Q: The target is a TetR family transcriptional regulator from Streptococcus: MSYFEERFQQIYEKFLFSLKIYSYDSSRREACYQDCLGEMDSLFLRHDTHDLFAKKLLDCKNAFQRKVKKAYLGI

The starting design is an antibody Fv, numbered sequentially along each chain: VH: EVQLQQSGAELVRPGASVKLSCKASGYTFANSYMHWVKQTPVHGLEWIGAIYVSRGTTVYNQKFKGKATLTADISSTTAYMELRSLTSEDSAVYFCISFDLESGLRYWGQGTTLTVSS VL: DIVMTQSPSSLAVSAGEKVTLSCKSSQSLLYSDGKDISVAWYQQKPGLSPTLLIYWGSNRASGVPDRFTGSGSGTDFTLTITSVQAEDLAVYYCKQSFSLPTFGGGTKLEIK

This is the structural model for those sequences.
Amino acid sequence: MSYFEERFQQIYEKFLFSLKIYSYDSSRREACYQDCLGEMDSLFLRHDTHDLFAKKLLDCKNAFQRKVKKAYLGI
Amino acid sequence: EVQLQQSGAELVRPGASVKLSCKASGYTFANSYMHWVKQTPVHGLEWIGAIYVSRGTTVYNQKFKGKATLTADISSTTAYMELRSLTSEDSAVYFCISFDLESGLRYWGQGTTLTVSS
Amino acid sequence: DIVMTQSPSSLAVSAGEKVTLSCKSSQSLLYSDGKDISVAWYQQKPGLSPTLLIYWGSNRASGVPDRFTGSGSGTDFTLTITSVQAEDLAVYYCKQSFSLPTFGGGTKLEIK
């Protein structure tokens, strides 16, 4: 769990940095958001989620995705 | 009841392409990952890659980058794998494997036999 | 890539015997939490798709008989069948999912 939480946090911090750079460019902001979601999906897919542990990882991913969405929307 | 119905056996010539299908039923296809695996007597089971159906995000084994392309069609609940520039090394049984994100359970298709013959 | 090495490649035993199948990884499969081990064991009966036996090193999948036991740590993993039955005729694969998934070469179990 801590490995995945660390990796998701790194992806999230990269996304926050990108949002600051592109704050006035809605097209580039949207691209950053989709890239962040794609990176989180790829991390999850790479580490294979074949069992009940995968359910715990999915809940963690979803929590970070909600955090990303809130940051994107400014709430 | 979850079922994955794979397309029938294929006999193709070298250099051609083939698109294998995996029809899903009994769960929410969009809320799933679909994995593909190759099985040969020489190499056993090899993971090809996976797709997150909802977003179309893919991850590939480096060995199969450029060989395999994974796609999914949510409206028909069907996942696809296209294999291009076929050689005899691509002759194998190919399995699709669904990971249902709601249940956390994994389901295997019955396999598709591909024979590439000159 | 993480290499999974299975041994033996095949064996034949009498019904009722205990068998131990070995799987070794080229690097540790223990996550940084010090607890989780991403090793699974699959059974493939002749002409059928593989089915999950053991996940996360030692957890039996639903419907798997108690005679199947997964164990091991670090780089050394075993599948034990304590009283082999005729229906256990299969090829057994170990698989890691610590990184990009890779399978062992398989162990073919035959029943005399």

How does it sit on the target?

A: The prediction cannot place it with any confidence. All structures and binding outcomes here are computational estimates, and none has been measured.

Q: The first step is heavy-chain Y52N+F99Y with light-chain Y31E+F98Q. What happens?

A: It scores below the starting design, which remains the current lead. Neither has a reliable pose, so contacts cannot explain the difference.

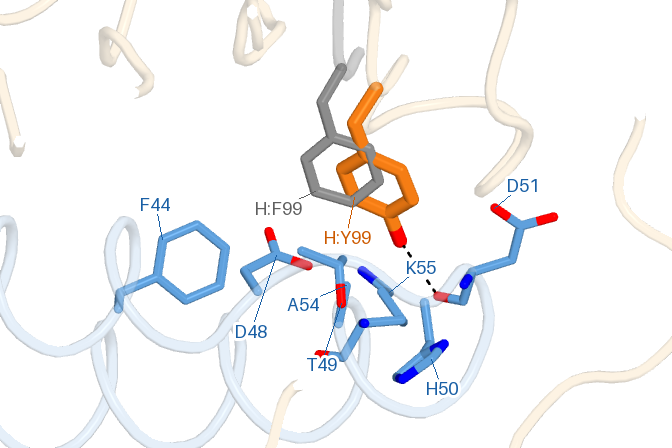
Heavy-chain F99Y, with the old side chain gray, the new one orange, and target residues including Phe44, Asp48 and His50 blue. In every panel, a dashed line is a polar contact in that particular model; the text follows the consensus of the predictions, so the two can differ.

Q: What about heavy-chain Y52M with light-chain G34N+F98Y+S99D?

A: Predicted binding is stronger, and all four mutations carry forward. A defined pose appears, with heavy-chain Met52 against target Asp41. Light-chain Asp99 forms a salt bridge with target Arg46, light-chain Tyr98 makes a backbone hydrogen bond to target His47, and light-chain Asn34 has no consistent partner. The charge pair, which serine could not form, may help anchor the antibody, though no mutation is tested alone.

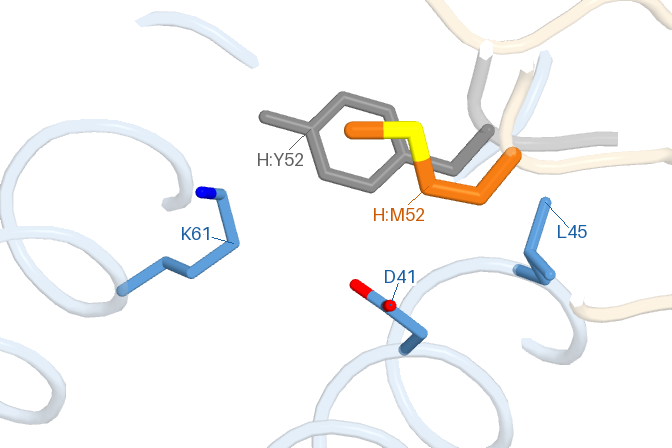
Heavy-chain Y52M with target Asp41, Leu45 and Lys61.

Q: And light-chain N59T on its own?

A: It scores level with the current lead and is not kept. Neither side chain at this CDR-L2 position holds a contact with the target.

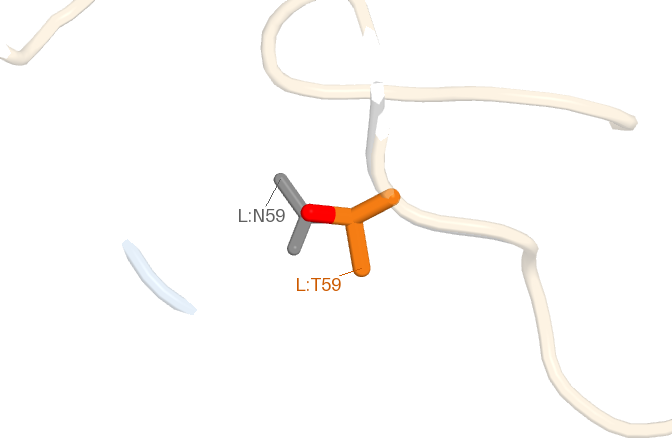
Light-chain N59T, with the old binder laid onto the new pose and no target residue near enough to draw.

Q: How does heavy-chain Y33R+V59G+R106Y with light-chain S32G fare?

A: Predicted binding is far weaker, so the step is discarded. The pose becomes uncertain. In the current lead, heavy-chain Tyr33 hydrogen-bonds to target Asp41 and rests on target Phe44 and Leu45. Heavy-chain Val59 covers target Ser42 and Leu45, heavy-chain Arg106 meets target His50, and light-chain Ser32 hydrogen-bonds to target Glu6. Putting a charge beside the hydrophobic patch while removing valine's bulk plausibly contributes to the loss.

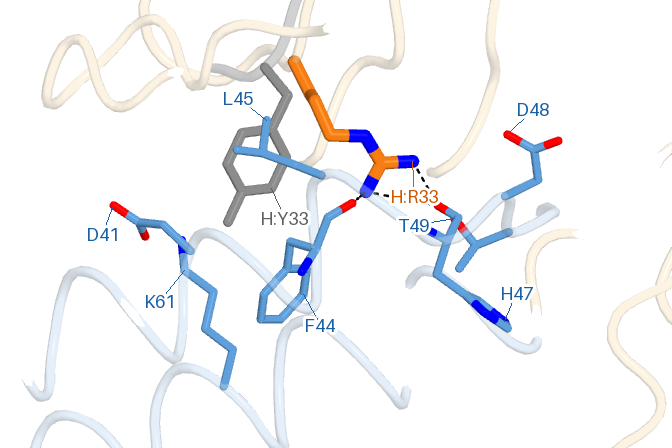
Heavy-chain Y33R with target residues including Asp41, Phe44 and Leu45.

Q: What comes of heavy-chain T57Y+F99Y+G104A with light-chain Y31E?

A: It scores far below the current lead and is dropped, with no trustworthy placement. Before the change, heavy-chain Thr57 lies against target Asp41, heavy-chain Phe99 against target Phe44 and Ala54, and light-chain Tyr31 against target Tyr3. Heavy-chain Gly104 grazes target Lys55 and Leu58. Crowding by three larger side chains or the loss of an aromatic contact could be responsible.

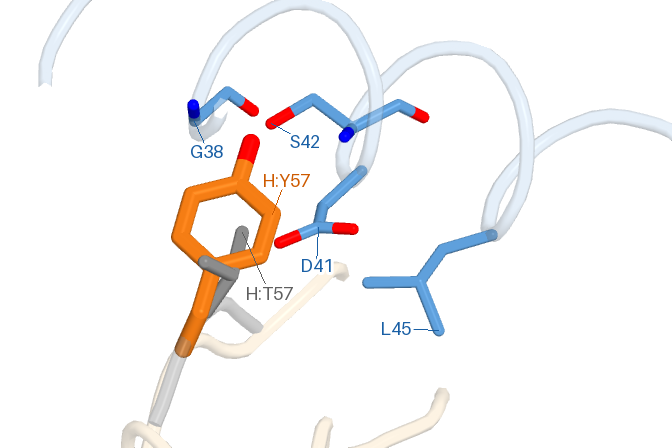
Heavy-chain T57Y laid onto the earlier pose, with target Gly38, Asp41, Ser42 and Leu45.

Q: What does light-chain P101L do?

A: Predicted binding is essentially unchanged, and proline stays. In CDR-L3, proline brushes target Arg46, whereas leucine rests on target Asp48. Light-chain Leu100 also gains a backbone hydrogen bond with target Arg46, so added contacts need not bring a gain.

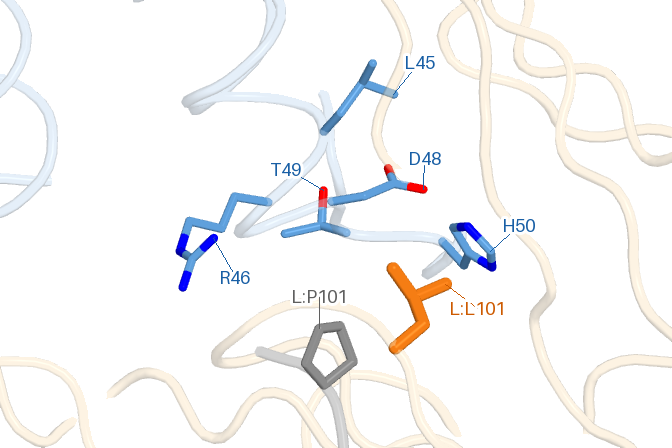
Light-chain P101L with target residues including Arg46 and Asp48.

Q: Next is heavy-chain E102D+S103T with light-chain N59T. How does it compare?

A: It scores above the current lead, and all three mutations are kept. The two CDR-H3 residues give up faint contacts with target Lys55, and none of the new side chains engages the target steadily, so contacts leave the gain unexplained. Since light-chain N59T alone is neutral, the heavy-chain pair is the likelier cause.

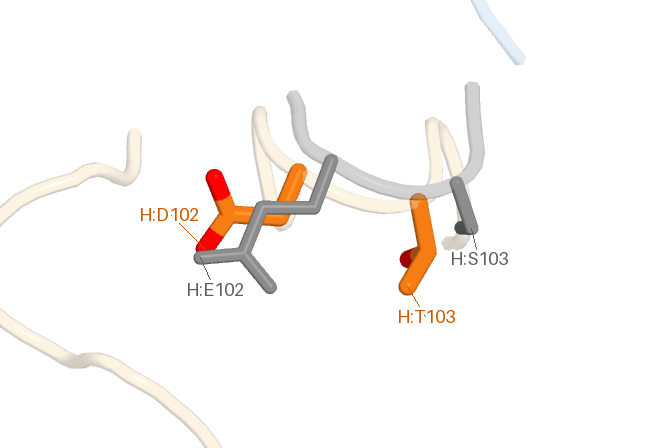
Heavy-chain E102D+S103T, with no target residue near enough to draw.

Q: And heavy-chain F99L with light-chain D36G+A40K?

A: Predicted binding is much weaker, and the current lead stands. Heavy-chain residue 99 trades a slight contact with target Thr49 for one with target Phe44. Light-chain Gly36 lacks aspartate's hydrogen bond to the target Met1 backbone, and light-chain Lys40 presses on target His50 where alanine only skims target Asp51. The salt bridge from light-chain Asp99 to target Arg46 also disappears, suggesting disruption beyond the mutated sites.

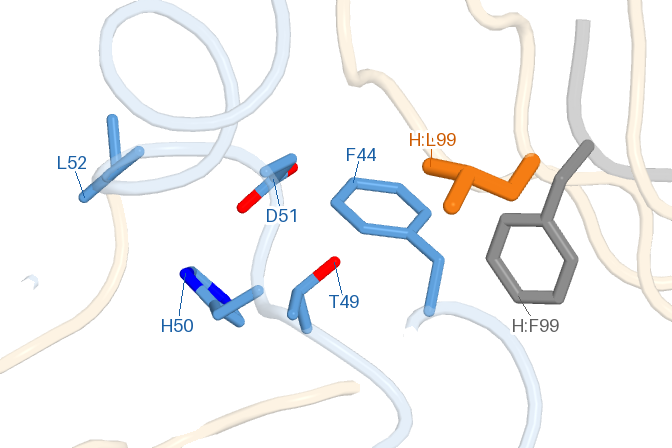
Heavy-chain F99L with target residues including Phe44, Thr49 and His50.

Q: What about heavy-chain F99V with light-chain P101S?

A: This pair scores above the current lead and replaces it. Valine lightly touches target Thr49, His50 and Phe53, where phenylalanine grazes only the first, and serine sits more loosely on target His50 than proline. Elsewhere, heavy-chain Thr57 gains contact with target Ser42, light-chain Ala40 settles against target Asp51, and heavy-chain Arg55 is no longer close to the like-charged target Lys61. The smaller side chains may let the surrounding surfaces fit better.

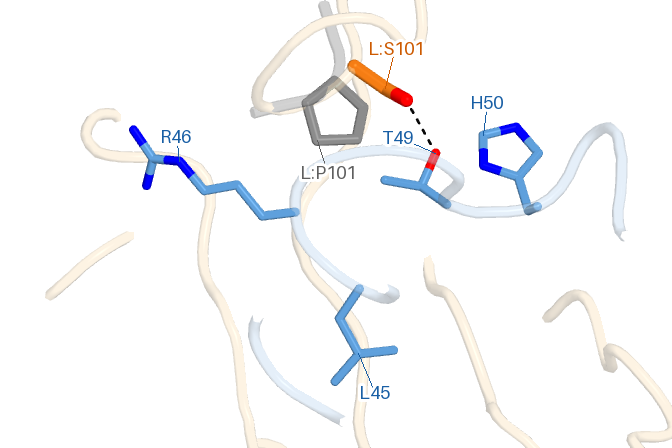
Light-chain P101S with target Leu45, Arg46, Thr49 and His50.

Q: How does heavy-chain T57Y with light-chain S101T turn out?

A: Predicted binding is weaker, so neither is kept. The CDR-H2 tyrosine retains target Ser42 and reaches target Gly38 and Leu45, but leaves target Asp41. Light-chain residue 101 shifts its faint contact from target His50 to Asp48. Although light-chain Ser97 gains target Asp48, heavy-chain Val59, heavy-chain Arg106 and light-chain Ala40 all lose packing. The bulky ring may be nudging the surfaces apart.

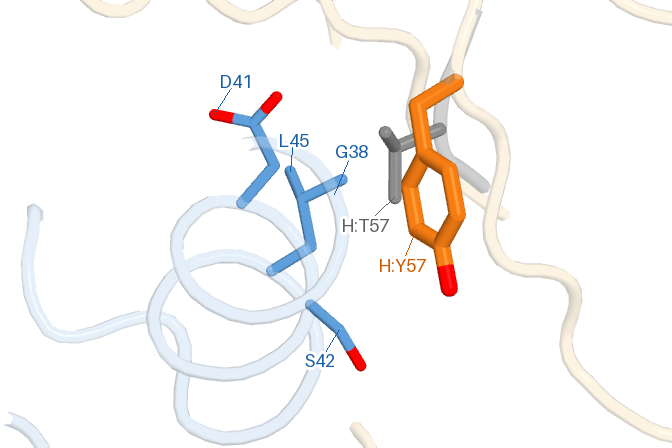
Heavy-chain T57Y with target Gly38, Asp41, Ser42 and Leu45.

Q: And heavy-chain S54D+G104L with light-chain V39L?

A: Predicted binding is stronger, making this the current lead. Heavy-chain Leu104 lies against target Ala54 and Lys55, offering that helix a nonpolar surface, whereas glycine only skims target Phe53 and Leu58. Heavy-chain Asp54 replaces an unengaged serine and sits near the like-charged target Asp41, while light-chain Leu39 loses a slight contact with target Asp51.

The pose also shifts. Heavy-chain Tyr33 moves its hydrogen bond from target Asp41 to Asp48, heavy-chain His35 bonds there too, and heavy-chain Met52 reaches target Phe44. Light-chain Tyr31 leaves target Tyr3. The gain may owe as much to this rearrangement as to any one side chain.

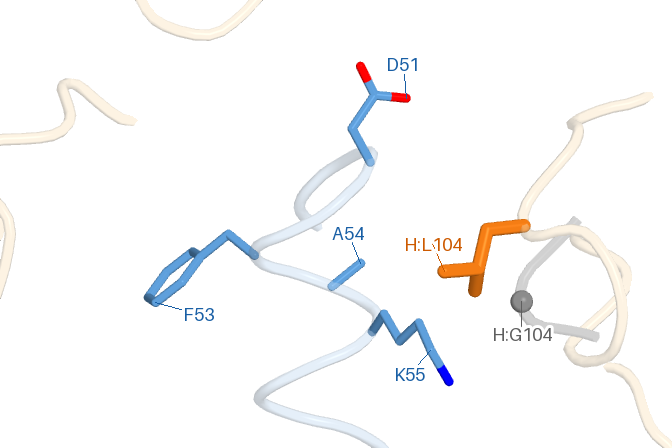
Heavy-chain G104L with target Asp51, Phe53, Ala54 and Lys55.

Q: What does light-chain Y31Q do alone?

A: It scores below the current lead, so tyrosine stays. This CDR-L1 ring lies against target Phe4 and Phe53, and the residue hydrogen-bonds to target His47. Glutamine keeps none of these contacts, probably because it lacks a broad aromatic face. Light-chain Ser97 gains target Thr49, but heavy-chain Arg55 and Arg106 lose hydrogen bonds to target Gln65 and His50, respectively.

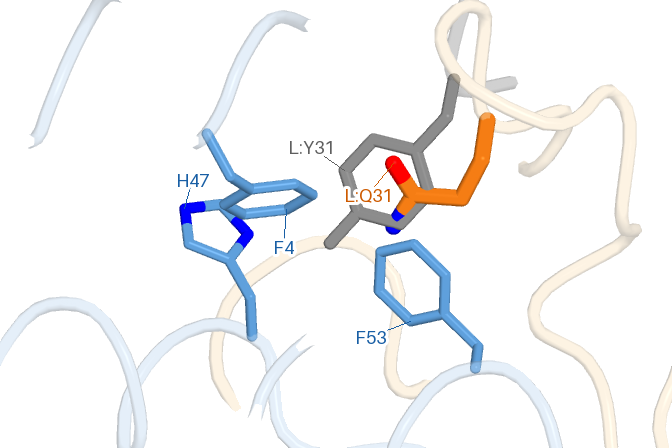
Light-chain Y31Q with target Phe4, His47 and Phe53.

Q: And light-chain D36K?

A: The mutation strengthens predicted binding and carries forward. Aspartate brushes target Phe53, while lysine brushes target Asp51, where a positive charge plausibly fits better. Light-chain Asp33 now meets target Phe53, and light-chain Trp56 exchanges packing against target Asp51 for a hydrogen bond to it, also reaching target Thr49. Heavy-chain Arg106 and light-chain Tyr55 lose hydrogen bonds. With so slight a direct contact, the benefit may be partly indirect.

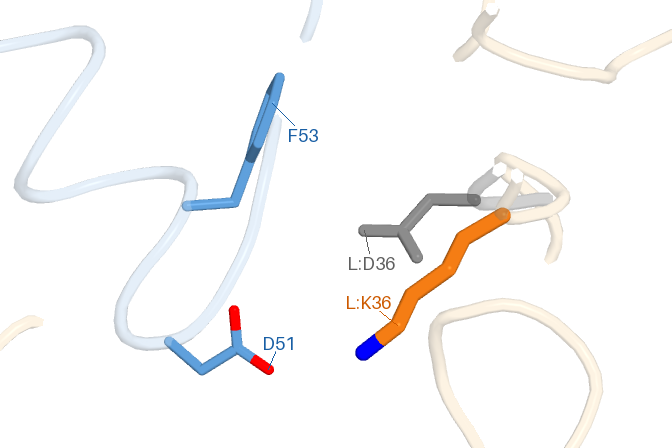
Light-chain D36K with target Asp51 and Phe53.

Q: How about light-chain Y55G+W56H?

A: The pair scores below the current lead and is set aside. The framework tyrosine covers target His50 and Asp51, while glycine hardly reaches the latter. Histidine hydrogen-bonds to both but gives up tryptophan's packing against target Thr49, His50 and Phe53. The salt bridge from light-chain Lys95 to target Asp48 goes too. New hydrogen bonds apparently do not repay these losses.

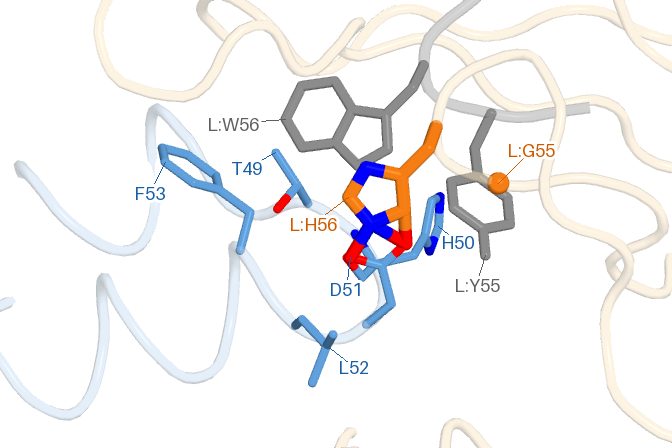
Light-chain Y55G+W56H with target residues including Thr49, His50, Asp51 and Phe53.

Q: What happens with heavy-chain M52S+R106Y and light-chain Y31E+D99S?

A: Predicted binding is far weaker, and the current lead holds. No dependable pose remains. The step removes heavy-chain Met52 from target Asp41, Phe44 and Leu45, and light-chain Tyr31 from target Phe4 and His47. It also strips the charges pairing heavy-chain Arg106 with target Asp48 and light-chain Asp99 with target Arg46. Any of these losses could matter.

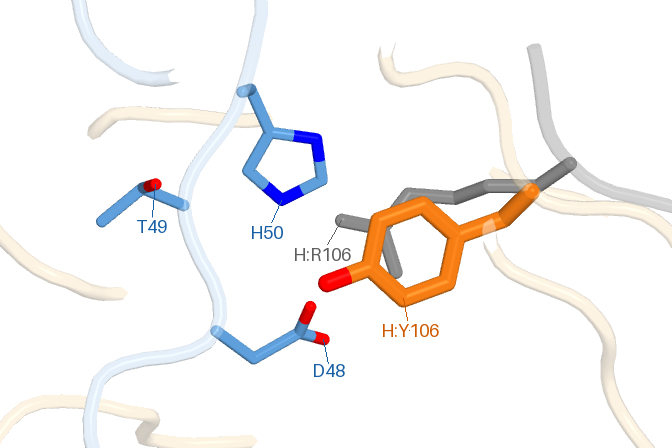
Heavy-chain R106Y laid onto the earlier pose, with target Asp48, Thr49 and His50.

Q: Which design comes out best overall?

A: The one carrying heavy-chain Y52M+S54D+F99V+E102D+S103T+G104L and light-chain G34N+D36K+V39L+N59T+F98Y+S99D+P101S. It scores far above the start, with a confidently predicted interface: VH: EVQLQQSGAELVRPGASVKLSCKASGYTFANSYMHWVKQTPVHGLEWIGAIMVDRGTTVYNQKFKGKATLTADISSTTAYMELRSLTSEDSAVYFCISVDLDTLLRYWGQGTTLTVSS VL: DIVMTQSPSSLAVSAGEKVTLSCKSSQSLLYSDNKKISLAWYQQKPGLSPTLLIYWGSTRASGVPDRFTGSGSGTDFTLTITSVQAEDLAVYYCKQSYDLSTFGGGTKLEIK

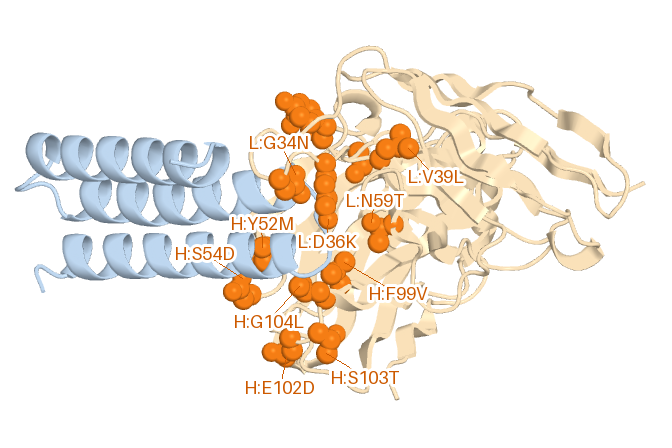
The whole final complex, with the target pale blue, the binder pale orange, and side chains that differ from the start as orange spheres.

Q: So what does this target want from a binder?

A: The predictions favor nonpolar cover on its helices: heavy-chain Tyr33, Met52, Val59 and Leu101 around target Phe44 and Leu45, and heavy-chain Leu104 on target Ala54 and Lys55. They also favor complementary charges, with light-chain Asp99 facing target Arg46, heavy-chain Arg55 facing target Asp41, and heavy-chain Arg106 and light-chain Lys95 facing target Asp48, which also takes hydrogen bonds from heavy-chain Tyr33 and His35. Large aromatics at light-chain 31, 55 and 56 suit the target loop from His47 to Asp51 and the nearby phenylalanines.

Single mutations give the clearest support for tyrosine over glutamine at light-chain 31 and lysine over aspartate at light-chain 36. The rest is inferred from grouped mutations and modelled contacts. On that evidence, the predictions disfavor shrinking the light-chain interface aromatics, removing salt-bridge partners, putting charge against the target's hydrophobic patch, and placing a bulky ring at heavy-chain 57.